The target was a peptidase A2 domain-containing protein from Sulfolobaceae.

Target sequence: MRLMGNITQSDEIVIDGYIVKDNLKEKVTLKIDTGFTGYDVAIPSNTARKLGLNPSGYANFSTPSGNIPLATGNDAYLCLGNNKYRVIYVIHYGAYPLISNSFLKRIPEIMIIDFTNYSAIIILK

Starting minibinder sequence: GRRQRIRYENPPDAVVLGVPDRPLQLIPFGGDSSSLDLDIEVVREDDDRQEVEIEATRRATEDGEESEIDFTLRLEYRRDARGEFRYRRILSVD

Predicted complex (target, then binder):
């Protein structure tokens, strides 16, 4: 199975998916963030509210302006194509959901990056 | 047409394709050990266009579990201002 993505003007790889809790789902465009570790995804706060996510903890995250506490939880799924993955998430104030490098390394089989056309194709297990 | 077969054992972080400009990268993920087999063939050639087909097979073992994924890329090459074929785009991934 394959996902279509692209490379943004900021040289970021983005892919489309859904964040799911119970019977609710939100269509999202997720950015791959190689500096994001420790969690599977970062979910914007408005998306978390629409889904009724129920975080179970907090963790401190380093930002350019200092450390901030962000809510964490595990009551959501990330859907990429026909595959559904339970995720450990952080709720953040950014506009885009983020996929961590470690999640990316365990789920996709191959990514095909086209530097001429600024596109990406992700082939999943 | 010309045909080339390449096998990578435990490939590096990126396998670069589309020489000479190297516009394509394949990034395999995961596996305690893996291989990537590429079967590359020019399947169509006109005066100003080539179509190249790459049949790829990735095999990986992780925690004793084996996996295999197969895909086929169809690529378009066009002549540049010097008359050399250069990669233009992916036509399909199957």
């Amino acid at each position: 199975m394959r996902l279509m993505g692209n490379i943004t003007q900021s040289d970021e790889i983005v892919i489309d998916g859904y964040i799911v809790k119970d019977n609710l789902k939100e269509k999202v465009t997720l950015k791959i963030d190689t500096g994001f570790t420790g969690y599977d995804v970062a979910i914007p706060s408005n998306t978390a509210r629409k889904l009724g996510l129920n975080p179970s903890g907090y963790a401190n995250f380093s930002t350019p302006s200092g450390n901030i506490p962000l809510a964490t939880g595990n009551d959501a799924y990330l859907c990429l194509g026909n595959n559904k993955y339970r995720v450990i998430y952080v709720i953040h104030y950014g506009a885009y959901p983020l996929i961590s490098n470690s999640f990316l390394k365990r789920i996709p089989e191959i990514m095909i990056i086209d530097f001429t056309n600024y596109s990406a194709i992700i082939i999943l297990k | 047409g010309r045909r080339q077969r390449i096998r990578y054992e435990n490939p590096p972080d990126a396998v670069v394709l589309g020489v000479p400009d190297r516009p394509l990268q394949l990034i395999p993920f995961g596996g305690d050990s893996s291989s990537l087999d590429l079967d590359i063939e020019v399947v169509r050639e006109d005066d100003d266009r080539q179509e190249v087909e790459i049949e790829a097979t990735r095999r990986a073992t992780e925690d004793g579990e084996e996996s295999e994924i197969d895909f086929t890329l169809r690529l378009e090459y066009r002549r540049d201002a010097r008359g050399e074929f250069r990669y233009r785009r992916i036509l399909s991934v199957d």

All structures and effects described here came from computation, and none was measured in an experiment.

The first variant combined the binder edits Val19Ala and Arg58Tyr. Val19, in a loop, had no lasting target contact, while Arg58, on strand 5, formed a salt bridge with target Glu109 and lay against target Ile110. For binding to the target, the pair was predicted to be beneficial, and it became the running best. Tyr58 gave up the salt bridge but stayed against Ile110, and target Pro108 exchanged its contact with binder Phe29 for binder Ser67 and Ile69. An aromatic ring may suit this nonpolar patch, although neither edit was tested alone.

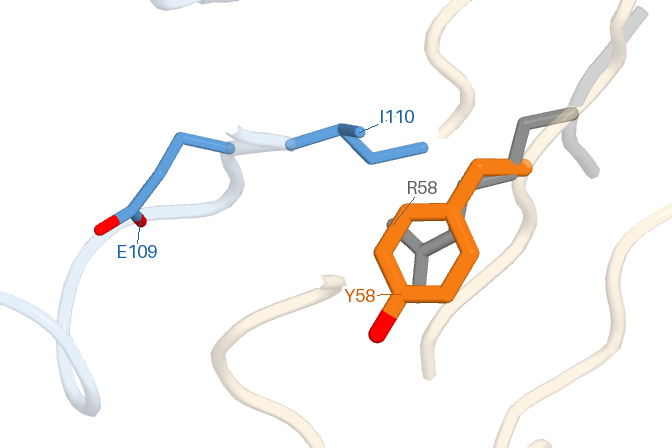
Arg58Tyr near target Glu109 and Ile110, with the old side chain gray, the new one orange and target residues blue. Throughout, dashed lines are the polar contacts of just the one model drawn; the text counts only contacts that most of the models share.

Leu26Ala and Ile27Arg altered binder strand 3, where Leu26 touched target Ile112, and Ile27 touched target Met111 and Ile113 and shared a backbone hydrogen bond with Met111. Against the running best, the edits were predicted to leave binding about unchanged, and they were not kept. Ala26 only grazed the target, Arg27 retained the hydrogen bond and the Ile113 contact, and binder Pro28 met target Ile110. Backbone pairing probably mattered more here than either side chain.

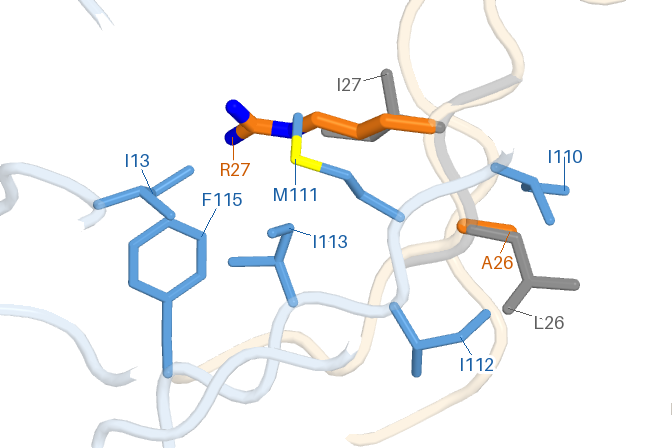
Ile27Arg and Leu26Ala beside target Ile13, Ile110 to Ile113, and Phe115.

The next variant paired Ile27Leu with Ile69Trp, the latter replacing a strand 6 residue that rested on target Pro108, Glu109 and Ile123. After these edits, the binder was expected to bind more loosely, and both were dropped. Leu27 reproduced the old contacts, whereas Trp69 touched Pro108 and target Ile110 but left Glu109 and Ile123, and binder Ser67 lost Pro108. The bulky indole seemed the likelier cause.

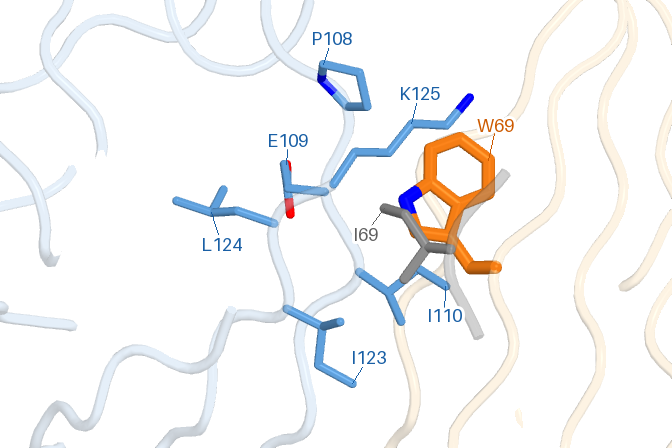
Ile69Trp among target Pro108 to Ile110 and Ile123 to Lys125.

Arg22Phe changed a binder loop residue with no stable partner, and Ile27Val shortened the side chain over target Met111 and Ile113. Their computed effect on binding was neutral, so the running best stood. Phe22 found no partner either, and Val27 preserved both contacts and the hydrogen bond, suggesting that isoleucine's extra carbon added little.

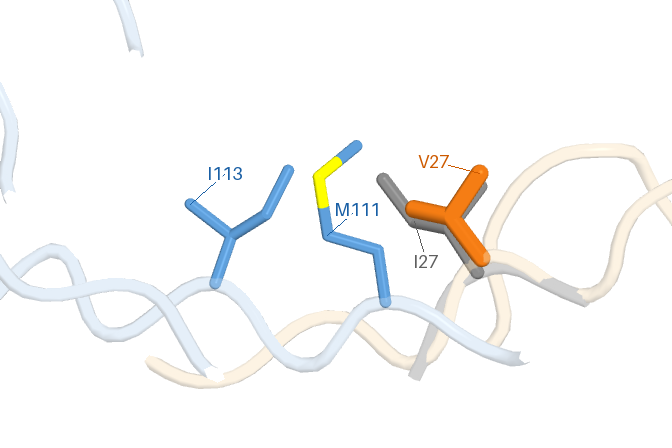
Ile27Val next to target Met111 and Ile113.

Leu26Met replaced the leucine on target Ile112, while Glu66Asp shortened a strand 6 residue that brushed target Lys125. Compared with the running best, this was predicted to be a roughly equivalent binder, and it was set aside. Met26 lay against target Ile110 instead, and Asp66 made no consistent contact. Trading one nonpolar contact for another plausibly evened out.

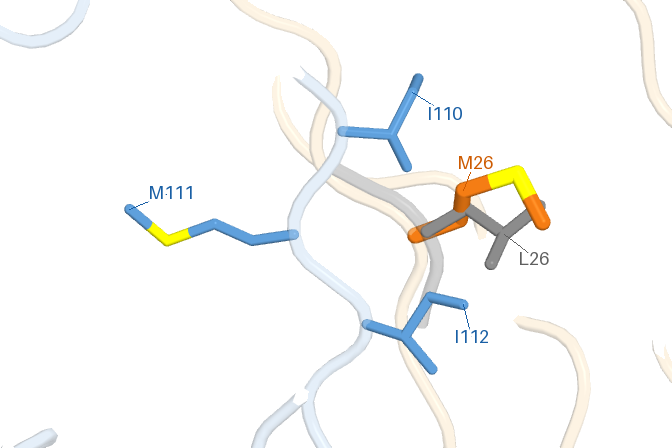
Leu26Met with target Ile110, Met111 and Ile112.

Arg22Ser and Glu66Gln removed the charges from the unengaged loop arginine and the glutamate near target Lys125. Afterward, the binder was expected to bind much as before, and neither edit was retained. Neither new side chain settled on the target, though binder Pro23 gained contact with target Phe115 and Thr116. The two charges apparently contributed little in this design.

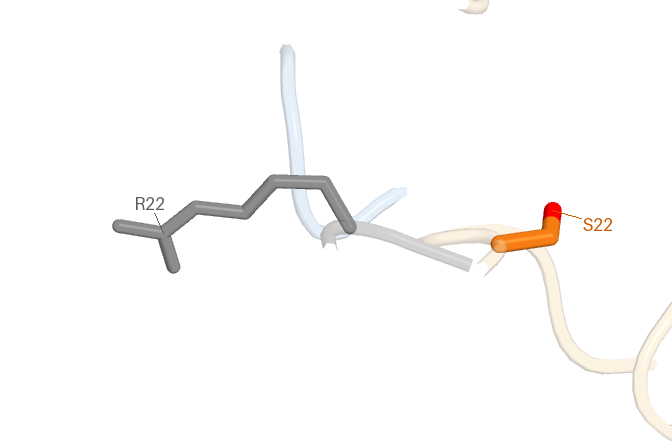
Arg22Ser, with the old binder laid onto the new pose and no target residue near enough to draw.

Leu24Phe and Leu26Phe put rings on binder strand 3, where the leucines touched target Asp114 and Ile112 respectively. For binding, the combination was predicted to be detrimental, and it went no further. Phe26 still reached Ile112, but Phe24 merely skimmed target Ile112 to Asp114. A rigid ring may have fitted position 24 less well than leucine did.

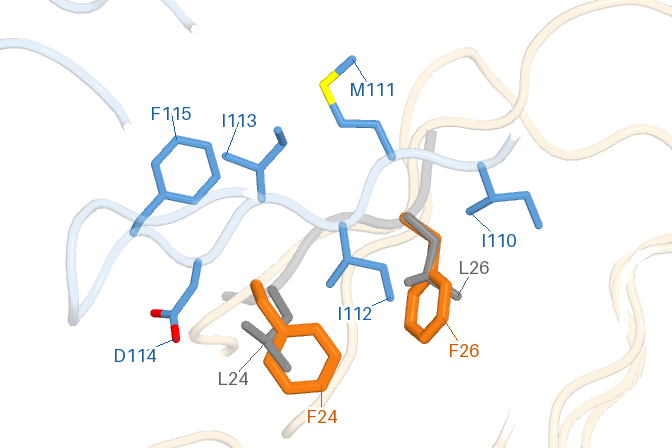
Leu26Phe and Leu24Phe along target Ile110 to Phe115.

Phe71Gln and Leu73Lys made two positions on binder strand 6 polar. Phe71 had covered target Ile110, Ile112 and Ile123, and Leu73 had also touched Ile112. Against the running best, the edits were predicted to leave a far poorer binder, and they were discarded. The variant could not be placed reliably on the target, so its contacts were unknown. An amide and a charge would presumably be costly to bury against these isoleucines.

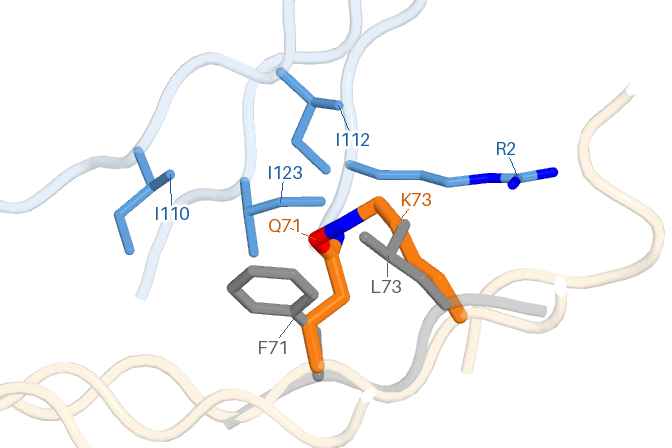
Phe71Gln and Leu73Lys, laid onto the earlier design's pose, near target Arg2, Ile110, Ile112 and Ile123.

Leu24Tyr changed the leucine on target Asp114, and Arg89His changed a strand 7 residue in slight contact with target Asn117. After both edits, the modelled binder bound much more loosely, so neither was kept. His89 remained just as marginal, while Tyr24 had no lasting hold on the target. As with phenylalanine, a poorly fitting ring at position 24 was a reasonable suspect.

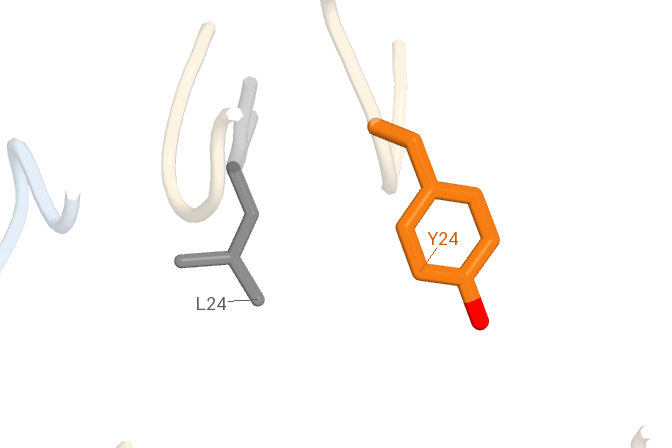
Leu24Tyr, with the old binder superimposed on the new pose and no target residue within drawing range.

In the variant carrying Leu36Ile and Ile69Ala, the old strand 4 leucine had only grazed target Ile110, and Ile69 had spanned target Pro108, Glu109 and Ile123. The predicted effect on binding was detrimental, and the running best stayed in place. Ile36 behaved much like leucine, but Ala69 kept just a faint contact with Ile123. Taken with the tryptophan result, this suggested that position 69 needed a medium-sized side chain.

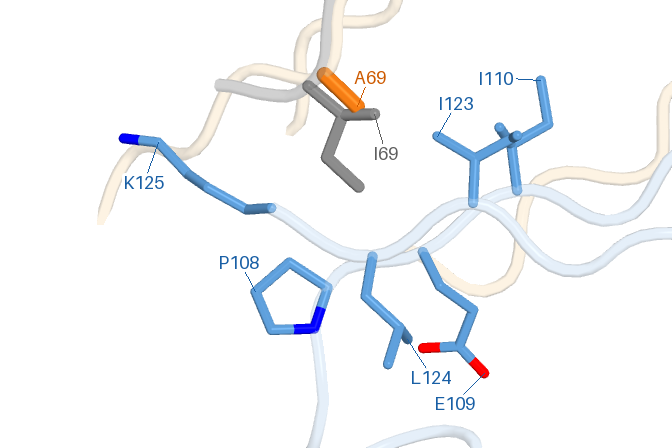
Ile69Ala facing target Pro108 to Ile110 and Ile123 to Lys125.

Ile27Ala trimmed the side chain on target Met111 and Ile113, and Glu66Arg reversed the charge near target Lys125. Relative to the running best, predicted binding was essentially unchanged, and the pair was not adopted. Ala27 lost Ile113 but held its hydrogen bond and contact with Met111, while Arg66 stayed peripheral. Again the backbone appeared to do most of the work at position 27.

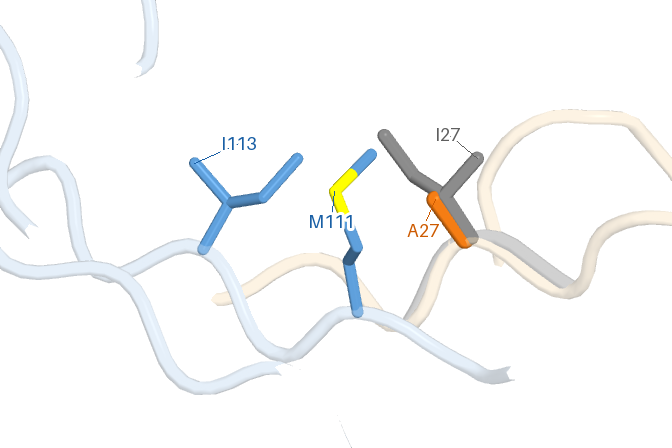
Ile27Ala beside target Met111 and Ile113.

Leu36Ser and Val93Gln exchanged two nonpolar binder residues for polar ones. Leu36 sat at the fringe of target Ile110, while Val93, on strand 7, rested on target Arg2 and hydrogen-bonded to it through the binder backbone. After these edits, the binder was expected to bind far more loosely, and the variant was rejected. Ser36 made no consistent contact, and Gln93 lay on target Ile121, leaving the hydrogen bond with Arg2 to binder Asp94. These modest shifts hardly accounted for so large a decline, and serine may also have weakened the binder's own packing.

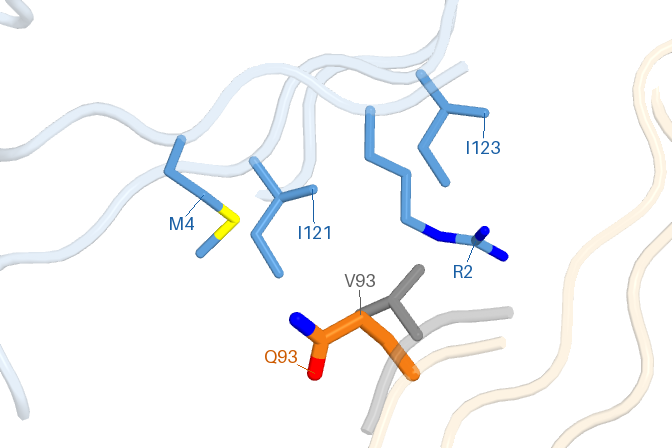
Val93Gln near target Arg2, Met4, Ile121 and Ile123.

Ile27Ala, again trimming the side chain on target Met111 and Ile113, was then combined with Gly18Ala, at a position on binder strand 2 with no regular target contact. For binding to the target, the edits were predicted to be beneficial, and the variant became the running best, with Ala19 and Tyr58 still in place. Ala18 stayed off the target and Ala27 kept only its backbone hydrogen bond, but binder Arg22 now formed a salt bridge with target Asp11, lay against target Phe115 and hydrogen-bonded to that residue's backbone. Binder Ile69 lost target Pro108. Alanine is less flexible than glycine, so Ala18 may have steadied the nearby loop, but no variant isolated it.

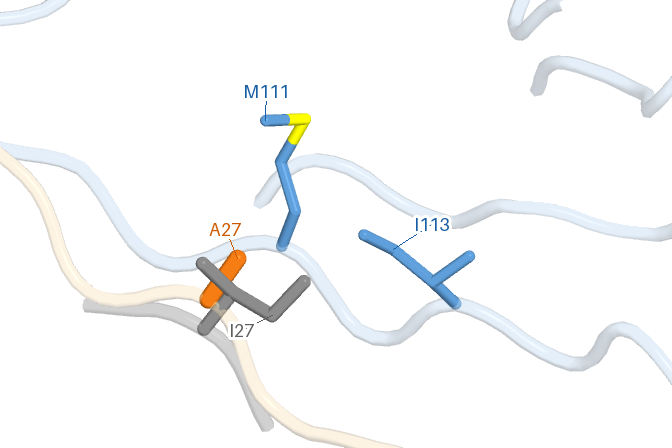
Ile27Ala shown with target Met111 and Ile113.

Ala19Leu enlarged a binder loop residue that skimmed target Thr116, and Leu73Met replaced the strand 6 leucine on target Ile112. Against the running best, the pair was predicted to leave a poorer binder, and it was not carried forward. Met73 still met Ile112, but Leu19 found no regular partner, and binder Arg22 lost its links to target Asp11 and Phe115. The larger residue at position 19 may have displaced the loop, though a cost from the more flexible methionine could not be excluded.

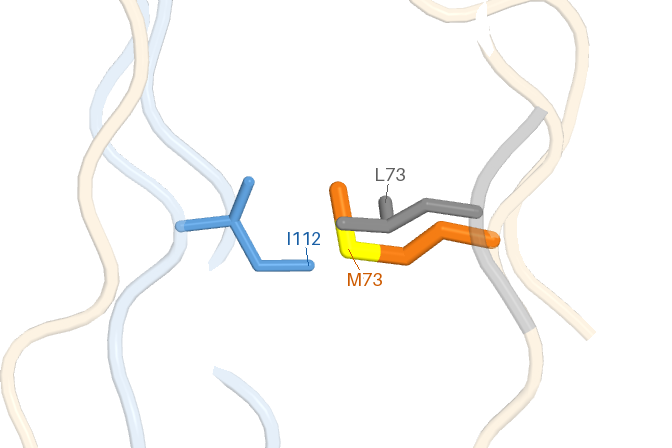
Leu73Met next to target Ile112.

Gln25Glu and Pro28Ala both fell on binder strand 3. Gln25 shared a backbone hydrogen bond with target Ile113 and leaned on target Phe115, while Pro28 touched target Ile110. After these edits, the binder was expected to bind less tightly, and the running best stood. Glu25 preserved both interactions, Ala28 only brushed target Glu109 and Ile110, and binder Arg22 came away from target Asp11 and Phe115. Binder Leu17 and Leu24 gained contact with target Ile112, apparently without making up the difference. An acid beside Phe115, or the loss of proline's rigidity, may have unsettled this stretch.

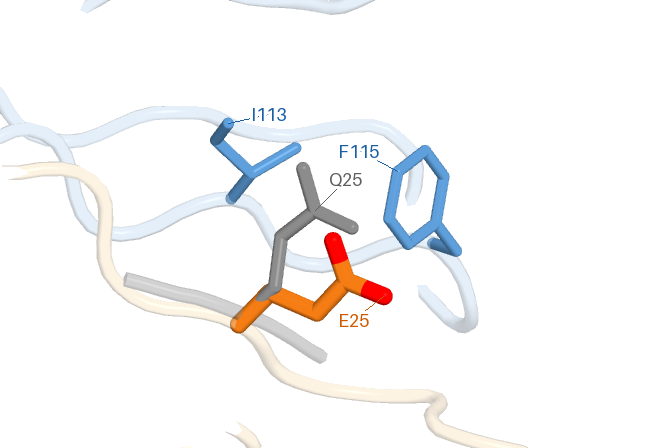
Gln25Glu beside target Ile113 and Phe115.

Gly30Pro changed a binder loop residue in faint contact with target Leu104, Lys105 and Ile107, and Tyr58Gln replaced the ring on target Ile110. Their computed effect on binding was detrimental, and both were dropped. Pro30 rested on Lys105 and Gln58 still reached Ile110, but binder Arg22 again let go of target Asp11 and Phe115. The local contacts did not explain the result. Proline may have strained the loop, or glutamine may have been a poorer match than tyrosine for the isoleucine.

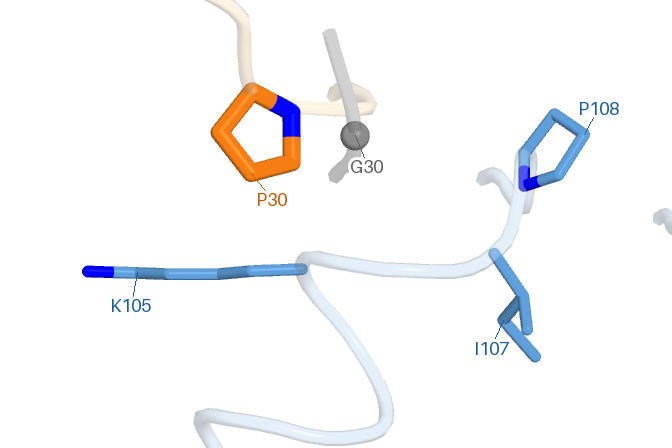
Gly30Pro near target Lys105, Ile107 and Pro108.

Leu36Arg put a charge where leucine had grazed target Ile110, and Glu62Gln neutralized a strand 5 residue lying just within reach of target Lys105. Compared with the running best, this was predicted to be a much poorer binder, and it was discarded. Gln62 gained a hydrogen bond to the backbone of Lys105, but Arg36 had no stable partner, and binder Arg22 lost its salt bridge with target Asp11, its packing against target Phe115 and a backbone hydrogen bond with target Thr116. Serine and arginine at position 36 had both accompanied large declines, which suggested that the leucine supported the binder's fold beneath the interface, although neither edit was tested alone.

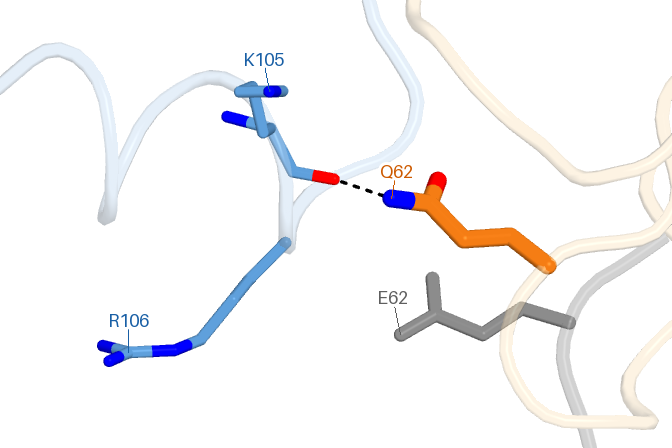
Glu62Gln with target Lys105 and Arg106.

The best design overall was the variant that added Gly18Ala and Ile27Ala to Val19Ala and Arg58Tyr. It was predicted to bind far better than the starting minibinder, and its interface was modelled with confidence.

Final minibinder sequence: GRRQRIRYENPPDAVVLAAPDRPLQLAPFGGDSSSLDLDIEVVREDDDRQEVEIEATYRATEDGEESEIDFTLRLEYRRDARGEFRYRRILSVD

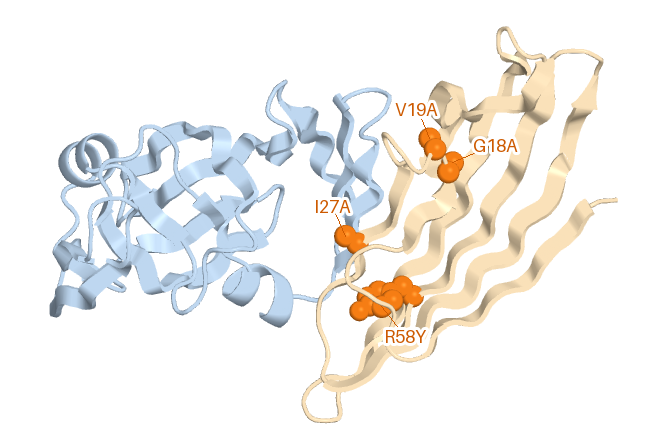
The whole final complex, with the target pale blue, the binder pale orange and the side chains that differ from the start as orange spheres.

Taken together, the predictions favored a binder that paired a strand with the target segment from Glu109 to Phe115. Binder Pro23, Gln25, Ala27 and Phe29 made backbone hydrogen bonds to target Phe115, Ile113, Met111 and Glu109 respectively, and the Phe29 side chain also reached target Leu104 and Met111. Positions 26 and 27 tolerated varied side chains, down to alanine, and peripheral position 66 showed no clear preference for charge.

Beside that strand, the models favored nonpolar cover for target Ile110, Ile112, Ile121 and Ile123. This came from binder Phe71 and Leu73, a medium-sized residue such as isoleucine at 69, tyrosine at 58 and valine at 93. Polar contacts lined the edge, where binder Tyr87 hydrogen-bonded to target Asp114, and the backbones of Arg88 and Val93 to target Asn117 and Arg2. With alanines at 18, 19 and 27, binder Arg22 also engaged target Asp11, Phe115, Thr116 and Tyr118. That arrangement looked useful but fragile, since every later variant lost the salt bridge and was predicted to bind less well.

The predictions argued most strongly against making positions 71 and 73 polar together, and against a polar or charged residue at 36. They also disfavored aromatic rings at 24 and very large or very small side chains at 69. Because every variant carried two edits, each of these preferences for a single position remained an inference.